Point mutations in a nanobody designed against bacterial DNA topoisomerase I

The target, bacterial DNA topoisomerase I (possibly a single domain of it): MIKMGRYGKFMACSNFPDCRNTKAIVKSIGVTCPKCKEGEVVERKSKKNRIFYGCSKYPECDFISWDKPIGRDCPKCDHFLVENKKGKTTQVVCSNCDYKEEAQK

The starting binder, a 118-residue nanobody: QVQLVESGGGLVQAGGSLRLSCAASGSSVSNFDMGWYRQAPGKQRDFLAVIEDGGGIYYADSVKGRFTISRDNAKNTAYLQMNSLKVEDTAVYYCAARDYDDPPRTYWGQGTQVTVSS

Predicted starting complex, target first:
């Protein structure tokens, strides 16, 4: 069974509380969570149907990002790097400072 | 701007009970995941309980059965009822509101001290 929720599409879990973690059926982007370094970054939708990124270990880890993390840290300030799309190109930028590079695609 | 103010902390004997309150202003608590966390000195912040904006409730294993999260939309307040308190429950307790609006963010209260004596 597929249900729509704040985490996008997922299958309903019948074994609560063993399934209180929604990561099993949410869309992982294959990136380790930059905050806790244990969970995975998952794609989620806001109430306005806009995509954002959270940690699969929420609520234990409260990581949240508007932009898509790429799995590397910024060499200037040690914050995480994200994708920034500008028209037809994708840049990799720091989530905190002005560091940027071209995305590897 | 959302602001959260915790209250209800204090000194309590082991085995006792306390009820924490988290009064919100600037938006309705029904718009958020409302959560409770705690941090003992020298330790990382621990998740305790969350009540989602859709009504789902989840507890950390360490407090399941002893703590109950709730909210009262008319008073715009979230609560944490803490029963059977233990010395190891001593910490600063924080309320959190997770807003999934644009941009998504978490609001935090200032914290309230809970001290459990034996």
């Amino acid at each position: 069974m597929i249900k729509m929720g704040r985490y996008g599409k997922f299958m309903a879990c019948s074994n609560f509380p063993d399934c209180r973690n929604t990561k099993a059926i949410v869309k992982s982007i294959g990136v380790t969570c930059p905050k806790c370094k244990e969970g995975e970054v998952v794609e989620r939708k806001s109430k306005k149907n806009r995509i954002f990124y959270g940690c699969s270990k929420y609520p234990e880890c409260d990581f949240i990002s508007w932009d898509k993390p790429i799995g590397r840290d910024c060499p200037k300030c040690d914050h995480f790097l994200v994708e920034n799309k500008k028209g037809k190109t994708t840049q990799v930028v720091c989530s905190n400072c002005d560091y940027k590079e071209e995305a590897q695609k | 701007q959302v602001q959260l103010v915790e209250s209800g902390g204090g000194l309590v004997q082991a085995g006792g009970s306390l009820r924490l309150s988290c009064a919100a202003s600037g938006s309705s608590v029904s718009n958020f995941d409302m959560g409770w966390y705690r941090q003992a000195p020298g330790k990382q912040r621990d998740f305790l309980a969350v009540i989602e904006d859709g009504g789902g409730i989840y507890y950390a294993d360490s407090v399941k059965g002893r703590f109950t999260i709730s909210r009262d939309n008319a008073k715009n307040t979230a609560y944490l009822q803490m029963n059977s308190l233990k010395v190891e429950d001593t910490a600063v307790y924080y309320c959190a509101a997770r807003d999934y609006d644009d941009p998504p963010r978490t609001y935090w209260g200032q914290g309230t001290q809970v001290t459990v004596s034996s």

The site combined strand residues of the target (Arg44, Ser46, Arg50, Ile51, Phe52) with neighboring loops. It offered a basic stretch from Arg44 to Arg50, an acidic one at Glu60 and Asp62, and nonpolar surface at Phe52, Pro59, Ile64 and Trp66. The starting binder reached it with all three complementarity-determining regions (CDRs) and part of its framework. Residues are numbered sequentially along each chain, not by an antibody convention.

All structures and outcomes here were computed, and none was confirmed by experiment. Each mutation was made in the binder and compared with the baseline, meaning the best design up to that point.

Mutant 1. With Tyr100→Arg in CDR3, the binder was predicted to associate with the target less readily than the baseline, here the starting design. The tyrosine had hydrogen-bonded to target Arg44 and rested against both that residue and Phe52. The mutant could not be placed reliably, so its contacts were unknown. Trading an aromatic ring for a positive charge beside a target arginine probably cost packing and added repulsion. Tyr100 stayed.

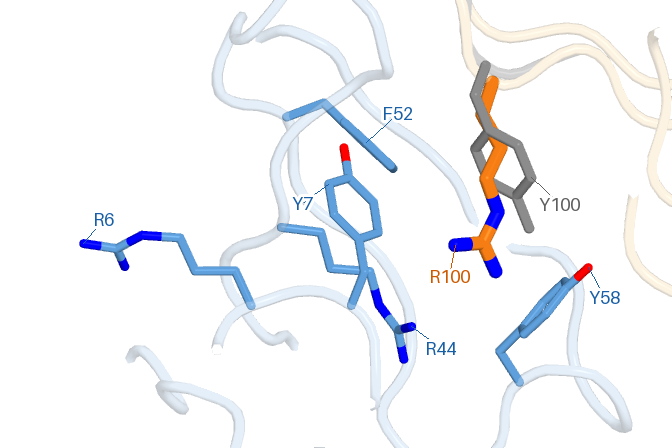
Tyr100→Arg near target Arg44 and Phe52, with the old side chain in gray, the new one in orange and target residues in blue. These views use one predicted model apiece and draw its polar contacts as dashes; the text counts only contacts that most of the models share.

Mutant 2. The binder with Thr106→Asn, in CDR3, was expected to bind more avidly than the baseline. Threonine had only grazed target Asp62, whereas asparagine hydrogen-bonded to both its side chain and its backbone. Binder Trp108, in the framework, also gained a hydrogen bond to Asp62, although binder Tyr100 stopped packing against target Arg44. The amide likely had the reach and geometry that the short, branched threonine lacked. This mutant became the baseline.

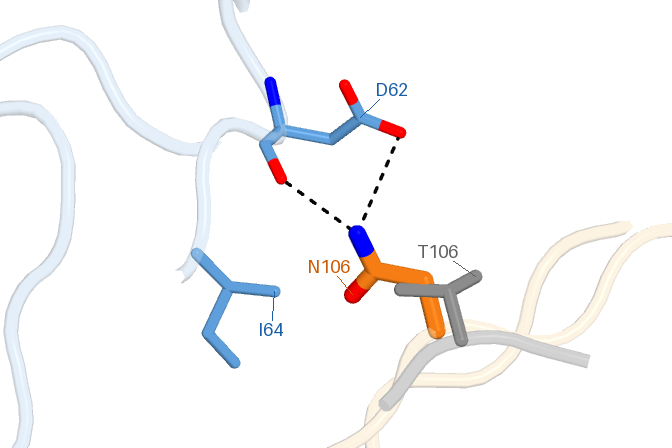
Thr106→Asn beside target Asp62 and Ile64.

Mutant 3. Glu52→Tyr, in CDR2, appeared to leave the predicted affinity higher. The glutamate had paired with target Arg6 in the starting design but had no stable partner in the baseline. Tyrosine brushed target Tyr58 and Pro59, and the binder shifted: its own Tyr58 now packed against target Pro59 and hydrogen-bonded to Glu60, while its Arg45 lost a salt bridge to target Asp62. The benefit may have come from this reseating more than from the new ring's light contacts. Tyr52 was carried forward alongside Asn106.

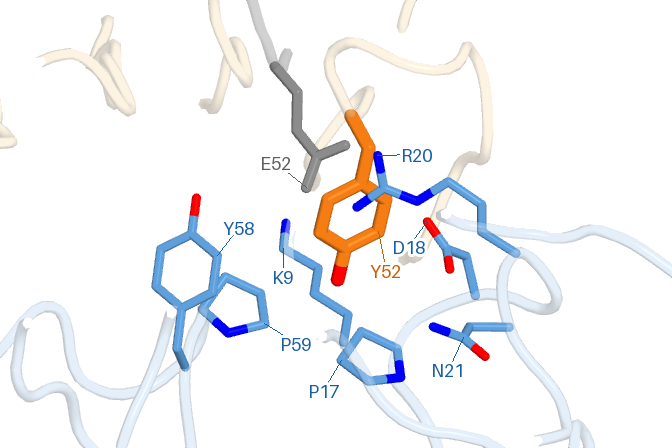
Glu52→Tyr with target Arg20, Tyr58 and Pro59 among the surrounding residues.

Mutant 4. Following Asp101→Glu in CDR3, predicted binding was essentially unaltered. Aspartate had lain at the fringe of target Ser46, Lys47 and Lys48. Glutamate, one carbon longer, formed a salt bridge with Lys47 as the binder moved. Exposed salt bridges often yield little because both charges give up favorable contact with water, which may have applied here. Asp101 was retained.

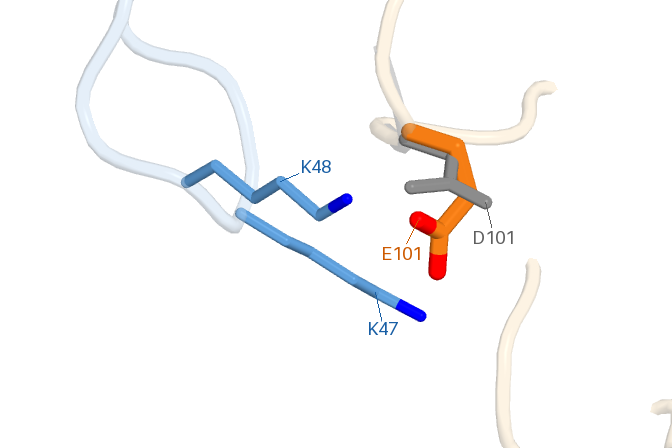
Asp101→Glu near target Lys47 and Lys48.

Mutant 5. After Gly56→Met in CDR2, the modelled binder held the target about as tightly as the baseline did. Neither residue made a lasting contact with the target. A hydrophobic side chain helps mainly when it finds a surface to bury against, and this one apparently found none. The baseline did not change.

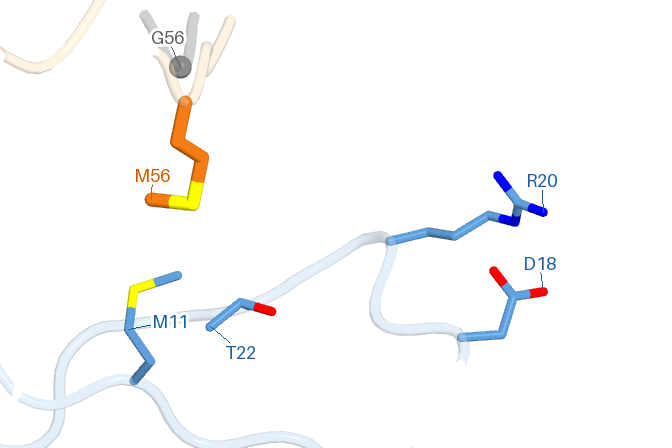
Gly56→Met with target Met11, Asp18, Arg20 and Thr22.

Mutant 6. The Asp99→His mutant, altered in CDR3, was computed to associate less readily than the baseline. Aspartate had made only glancing contact with target Lys47, and histidine made no consistent contact. The binder shifted, bringing its Arg98 close to the like charge of target Arg44. So light a contact hardly explained the loss; the aspartate may have offset nearby positive charge or helped shape the loop. Asp99 was kept.

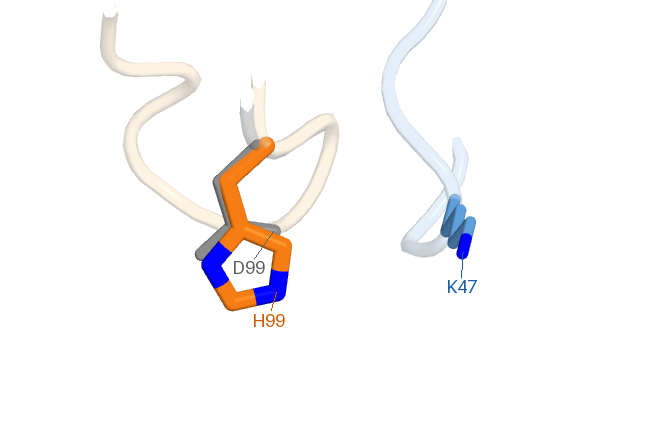
Asp99→His near target Lys47.

Mutant 7. With Tyr58→Phe in its CDR2, the binder was expected to bind about as avidly as the baseline. The tyrosine had packed against target Pro59 and hydrogen-bonded to Glu60. Phenylalanine, lacking the hydroxyl, only skimmed both residues in a shifted pose. That hydrogen bond therefore seemed dispensable, although it had appeared together with the gain in mutant 3. The baseline kept its tyrosine.

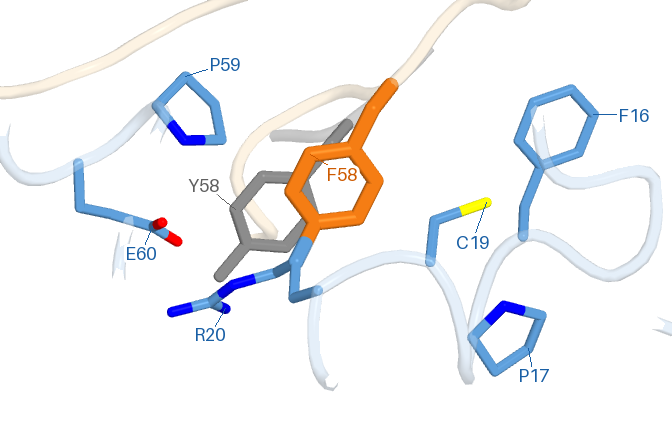
The binder's Tyr58→Phe with target Phe16, Pro59 and Glu60.

Mutant 8. Asp102→Arg, in CDR3, seemed to leave the computed affinity lower. Aspartate had hydrogen-bonded to target Ser46 and lain against Lys48, Arg50 and Trp66. Arginine still packed against the last two, but it brought a positive charge close to Arg50. The binder shifted, and its Asn31 and Tyr100 lost their backbone hydrogen bonds with target Lys47, Tyr100 also losing its packing there. Repulsion plausibly pushed the loop off this basic stretch. The mutation was dropped.

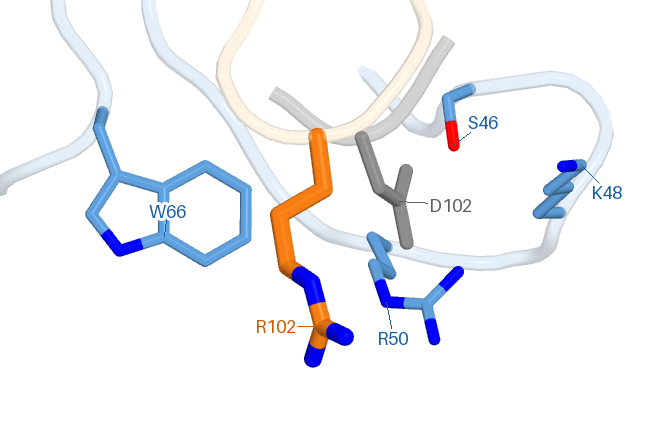
Asp102→Arg among target Ser46, Lys48, Arg50 and Trp66.

Mutant 9. Following Asn106→Tyr in CDR3, predicted binding was greatly reduced. Asparagine had hydrogen-bonded to the side chain and backbone of target Asp62, and with tyrosine no dependable arrangement of the complex emerged. The ring was probably too large for the space and unable to reproduce those bonds. Together with mutant 2, this suggested a position sensitive to both size and hydrogen-bond geometry. Asn106 remained.

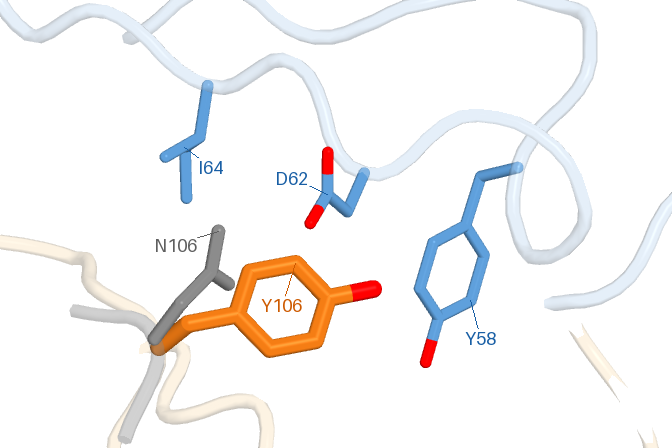
Asn106→Tyr near target Tyr58, Asp62 and Ile64.

Mutant 10. After Tyr100→Phe in CDR3, the binder was predicted to hold on more loosely than the baseline. Phenylalanine preserved the backbone-to-backbone hydrogen bond with target Lys47 and the packing against Phe52. It no longer packed against Lys47, however, and as the pose moved, binder Pro103 came away from target Trp66. An aromatic ring alone was apparently not enough. The hydroxyl may have helped seat the loop, though it showed no hydrogen bond of its own in this baseline. Tyrosine was retained.

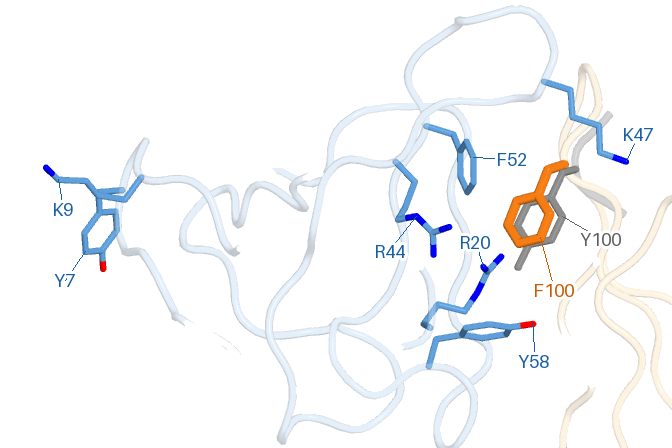
Tyr100→Phe with target Arg44, Lys47 and Phe52.

Mutant 11. Carrying Asp102→Trp in CDR3, the binder was predicted to associate more readily than the baseline. Tryptophan gave up the aspartate's hydrogen bond to target Ser46 and instead packed against Ser46, Lys48, Arg50 and Trp66. Binder Pro104 gained a backbone hydrogen bond to Trp66 and binder Arg105 came to rest against it, although binder Arg98 drew near target Arg44. A broad, neutral ring can lie along lysine and arginine side chains without the repulsion suspected in mutant 8, which probably explained the gain. Trp102 joined Tyr52 and Asn106 in the baseline.

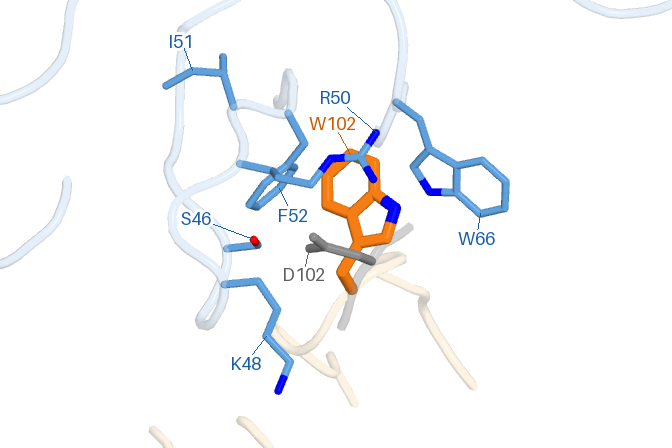
Asp102→Trp with target Ser46, Lys48, Arg50, Phe52 and Trp66.

Mutant 12. The binder with Arg98→Asp, in CDR3, was expected to bind far less avidly than the baseline. Although the arginine sat near the like charge of target Arg44, it also packed against target Tyr58 and Ile64 and hydrogen-bonded to the backbone of Asp62 and Phe63. The mutant gave no trustworthy pose. Aspartate is short and cannot donate hydrogen bonds to backbone carbonyls, so losing these contacts likely outweighed any relief from repulsion. Arg98 stayed.

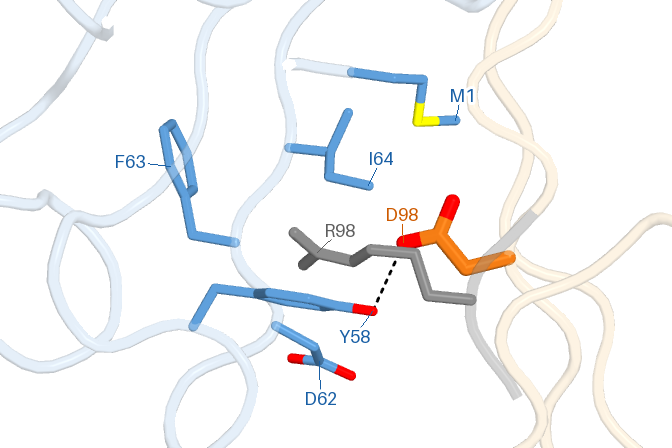
Arg98→Asp near target Tyr58, Asp62, Phe63 and Ile64.

Mutant 13. Asp53→Asn, in CDR2, appeared to leave the predicted affinity where it was. Aspartate had been in marginal contact with target Lys47, and asparagine had no regular partner. Binder Trp102 also stopped packing against target Ser46 and Lys48, with no evident cost. The charge at position 53 seemed to matter little in this baseline, which stood unchanged.

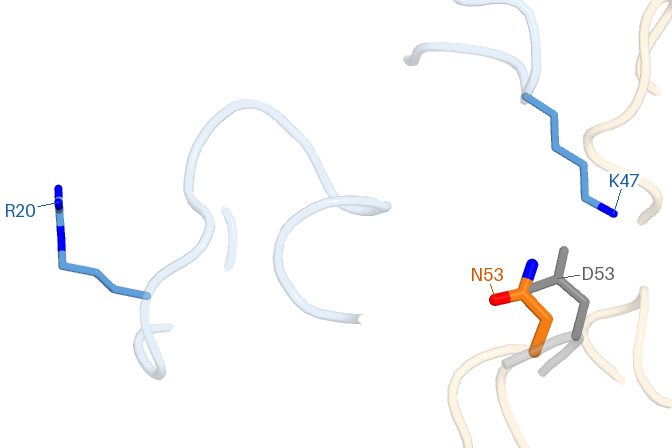
Asp53→Asn with target Arg20 and Lys47.

Mutant 14. Following Gly54→Asp in CDR2, computed binding was much the same. Neither residue engaged the target consistently, so the added negative charge apparently found no partner. Elsewhere, binder Asn106 lost its packing against target Ile64 without a clear penalty. The glycine was kept.

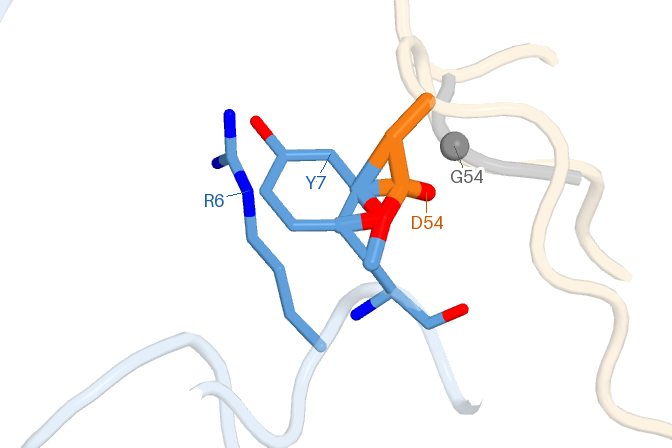
Gly54→Asp with target Arg6 and Tyr7.

Mutant 15. After Pro103→Ile in CDR3, the modelled binder held on much more loosely than the baseline. Proline had packed against target Trp66, which isoleucine scarcely reached, and the adjacent binder Trp102 lost its packing against target Ser46, Arg50 and Trp66. A new salt bridge from binder Asp53 to target Lys47 and packing of binder Tyr58 against target Glu60 did not compensate. Proline restricts the backbone, and it probably held the loop in the shape that presented Trp102. It remained in place.

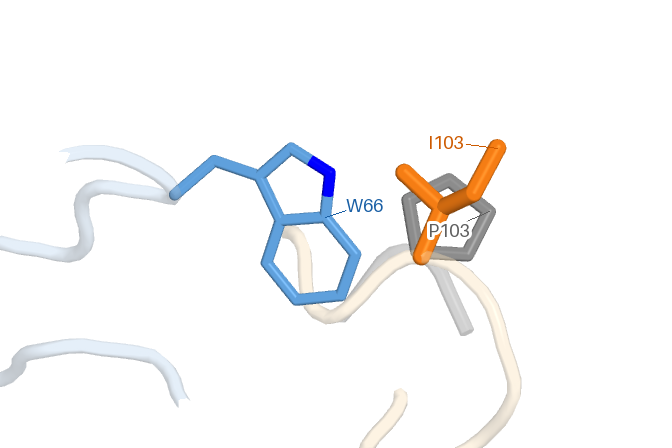
Pro103→Ile beside target Trp66.

Mutant 16. The Asn31→Lys mutant, altered in CDR1, was predicted to associate about as readily as the baseline. Both residues hydrogen-bonded to target Lys47 through their backbone, which likely explained why the side chain could be exchanged. Binder Asn106 again lost its packing against target Ile64. The mutation was not adopted.

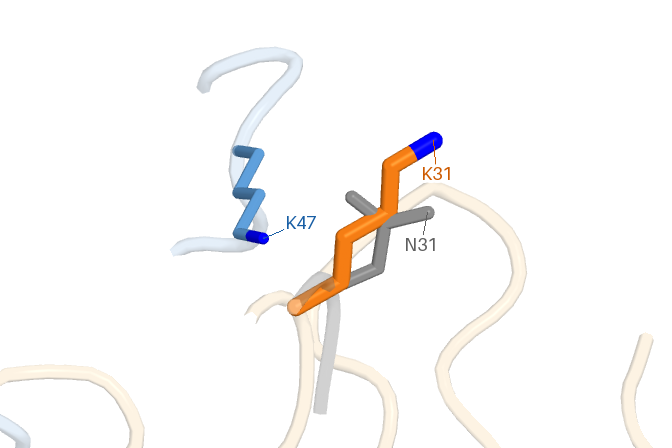
Asn31→Lys near target Lys47.

Mutant 17. With Gly54→Gln in CDR2, the binder was expected to bind about as avidly as the baseline. Like glycine and aspartate before it, glutamine found no lasting contact, and binder Asn106 once more slipped off target Ile64. Position 54 seemed to lie outside the working interface, and the baseline was left as it was.

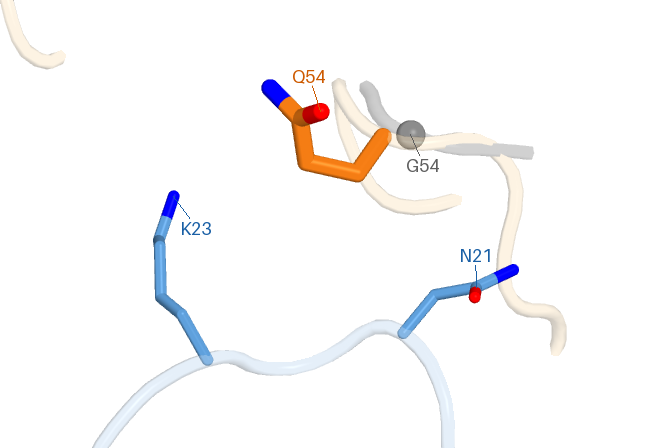
Gly54→Gln with target Asn21 and Lys23.

Mutant 18. Ile57→His, in CDR2, seemed to leave the computed affinity about level. Isoleucine had no persistent contact with the target, and histidine merely grazed target Asp18, presumably too lightly to matter. Ile57 was retained.

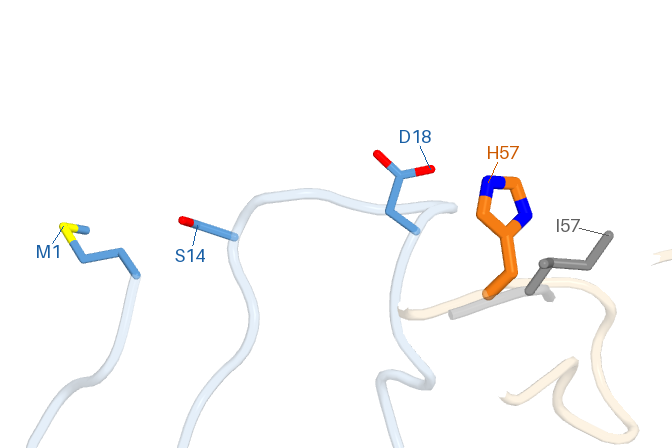
Ile57→His with target Met1, Ser14 and Asp18.

The best design overall was mutant 11, carrying Glu52→Tyr/Asp102→Trp/Thr106→Asn. It was predicted to bind far better than the starting design, with a confidently modelled interface in which binder Tyr52 rested against target Phe16.

Its sequence: QVQLVESGGGLVQAGGSLRLSCAASGSSVSNFDMGWYRQAPGKQRDFLAVIYDGGGIYYADSVKGRFTISRDNAKNTAYLQMNSLKVEDTAVYYCAARDYDWPPRNYWGQGTQVTVSS

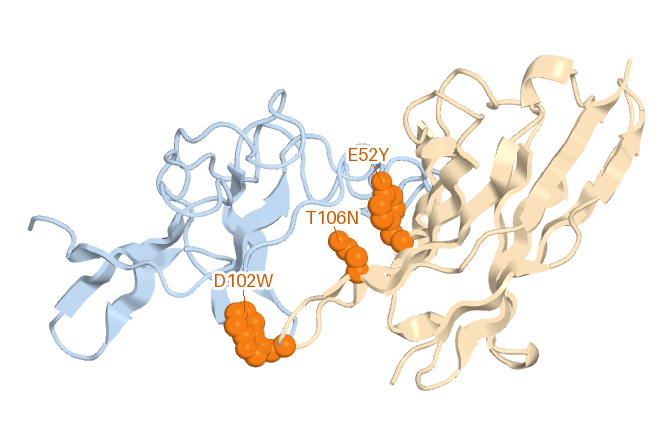
The whole final complex, with the target in pale blue, the binder in pale orange and the side chains that differ from the start as orange spheres.

The predictions favored a binder whose CDR3 carried the interface, gripping two parts of the target. Around target Lys47, Arg50, Phe52 and Trp66, they favored tyrosine at binder position 100, a large neutral aromatic at 102 and proline at 103, with aspartate retained at 99. Along target Asp62 to Ile64, they favored hydrogen-bond donors of suitable reach: a long arginine at binder position 98 and a compact asparagine at 106. In CDR2, tyrosine was preferred to glutamate at 52, while binder positions 31, 53, 54, 56, 57, 58 and 101 accepted the substitutions tried with little effect. The changes to avoid, by these predictions, were arginine at 100 or 102 facing the target's basic stretch, a bulky ring at 106, a short acid at 98, and loss of the aspartate at 99, the hydroxyl at 100 or the proline at 103.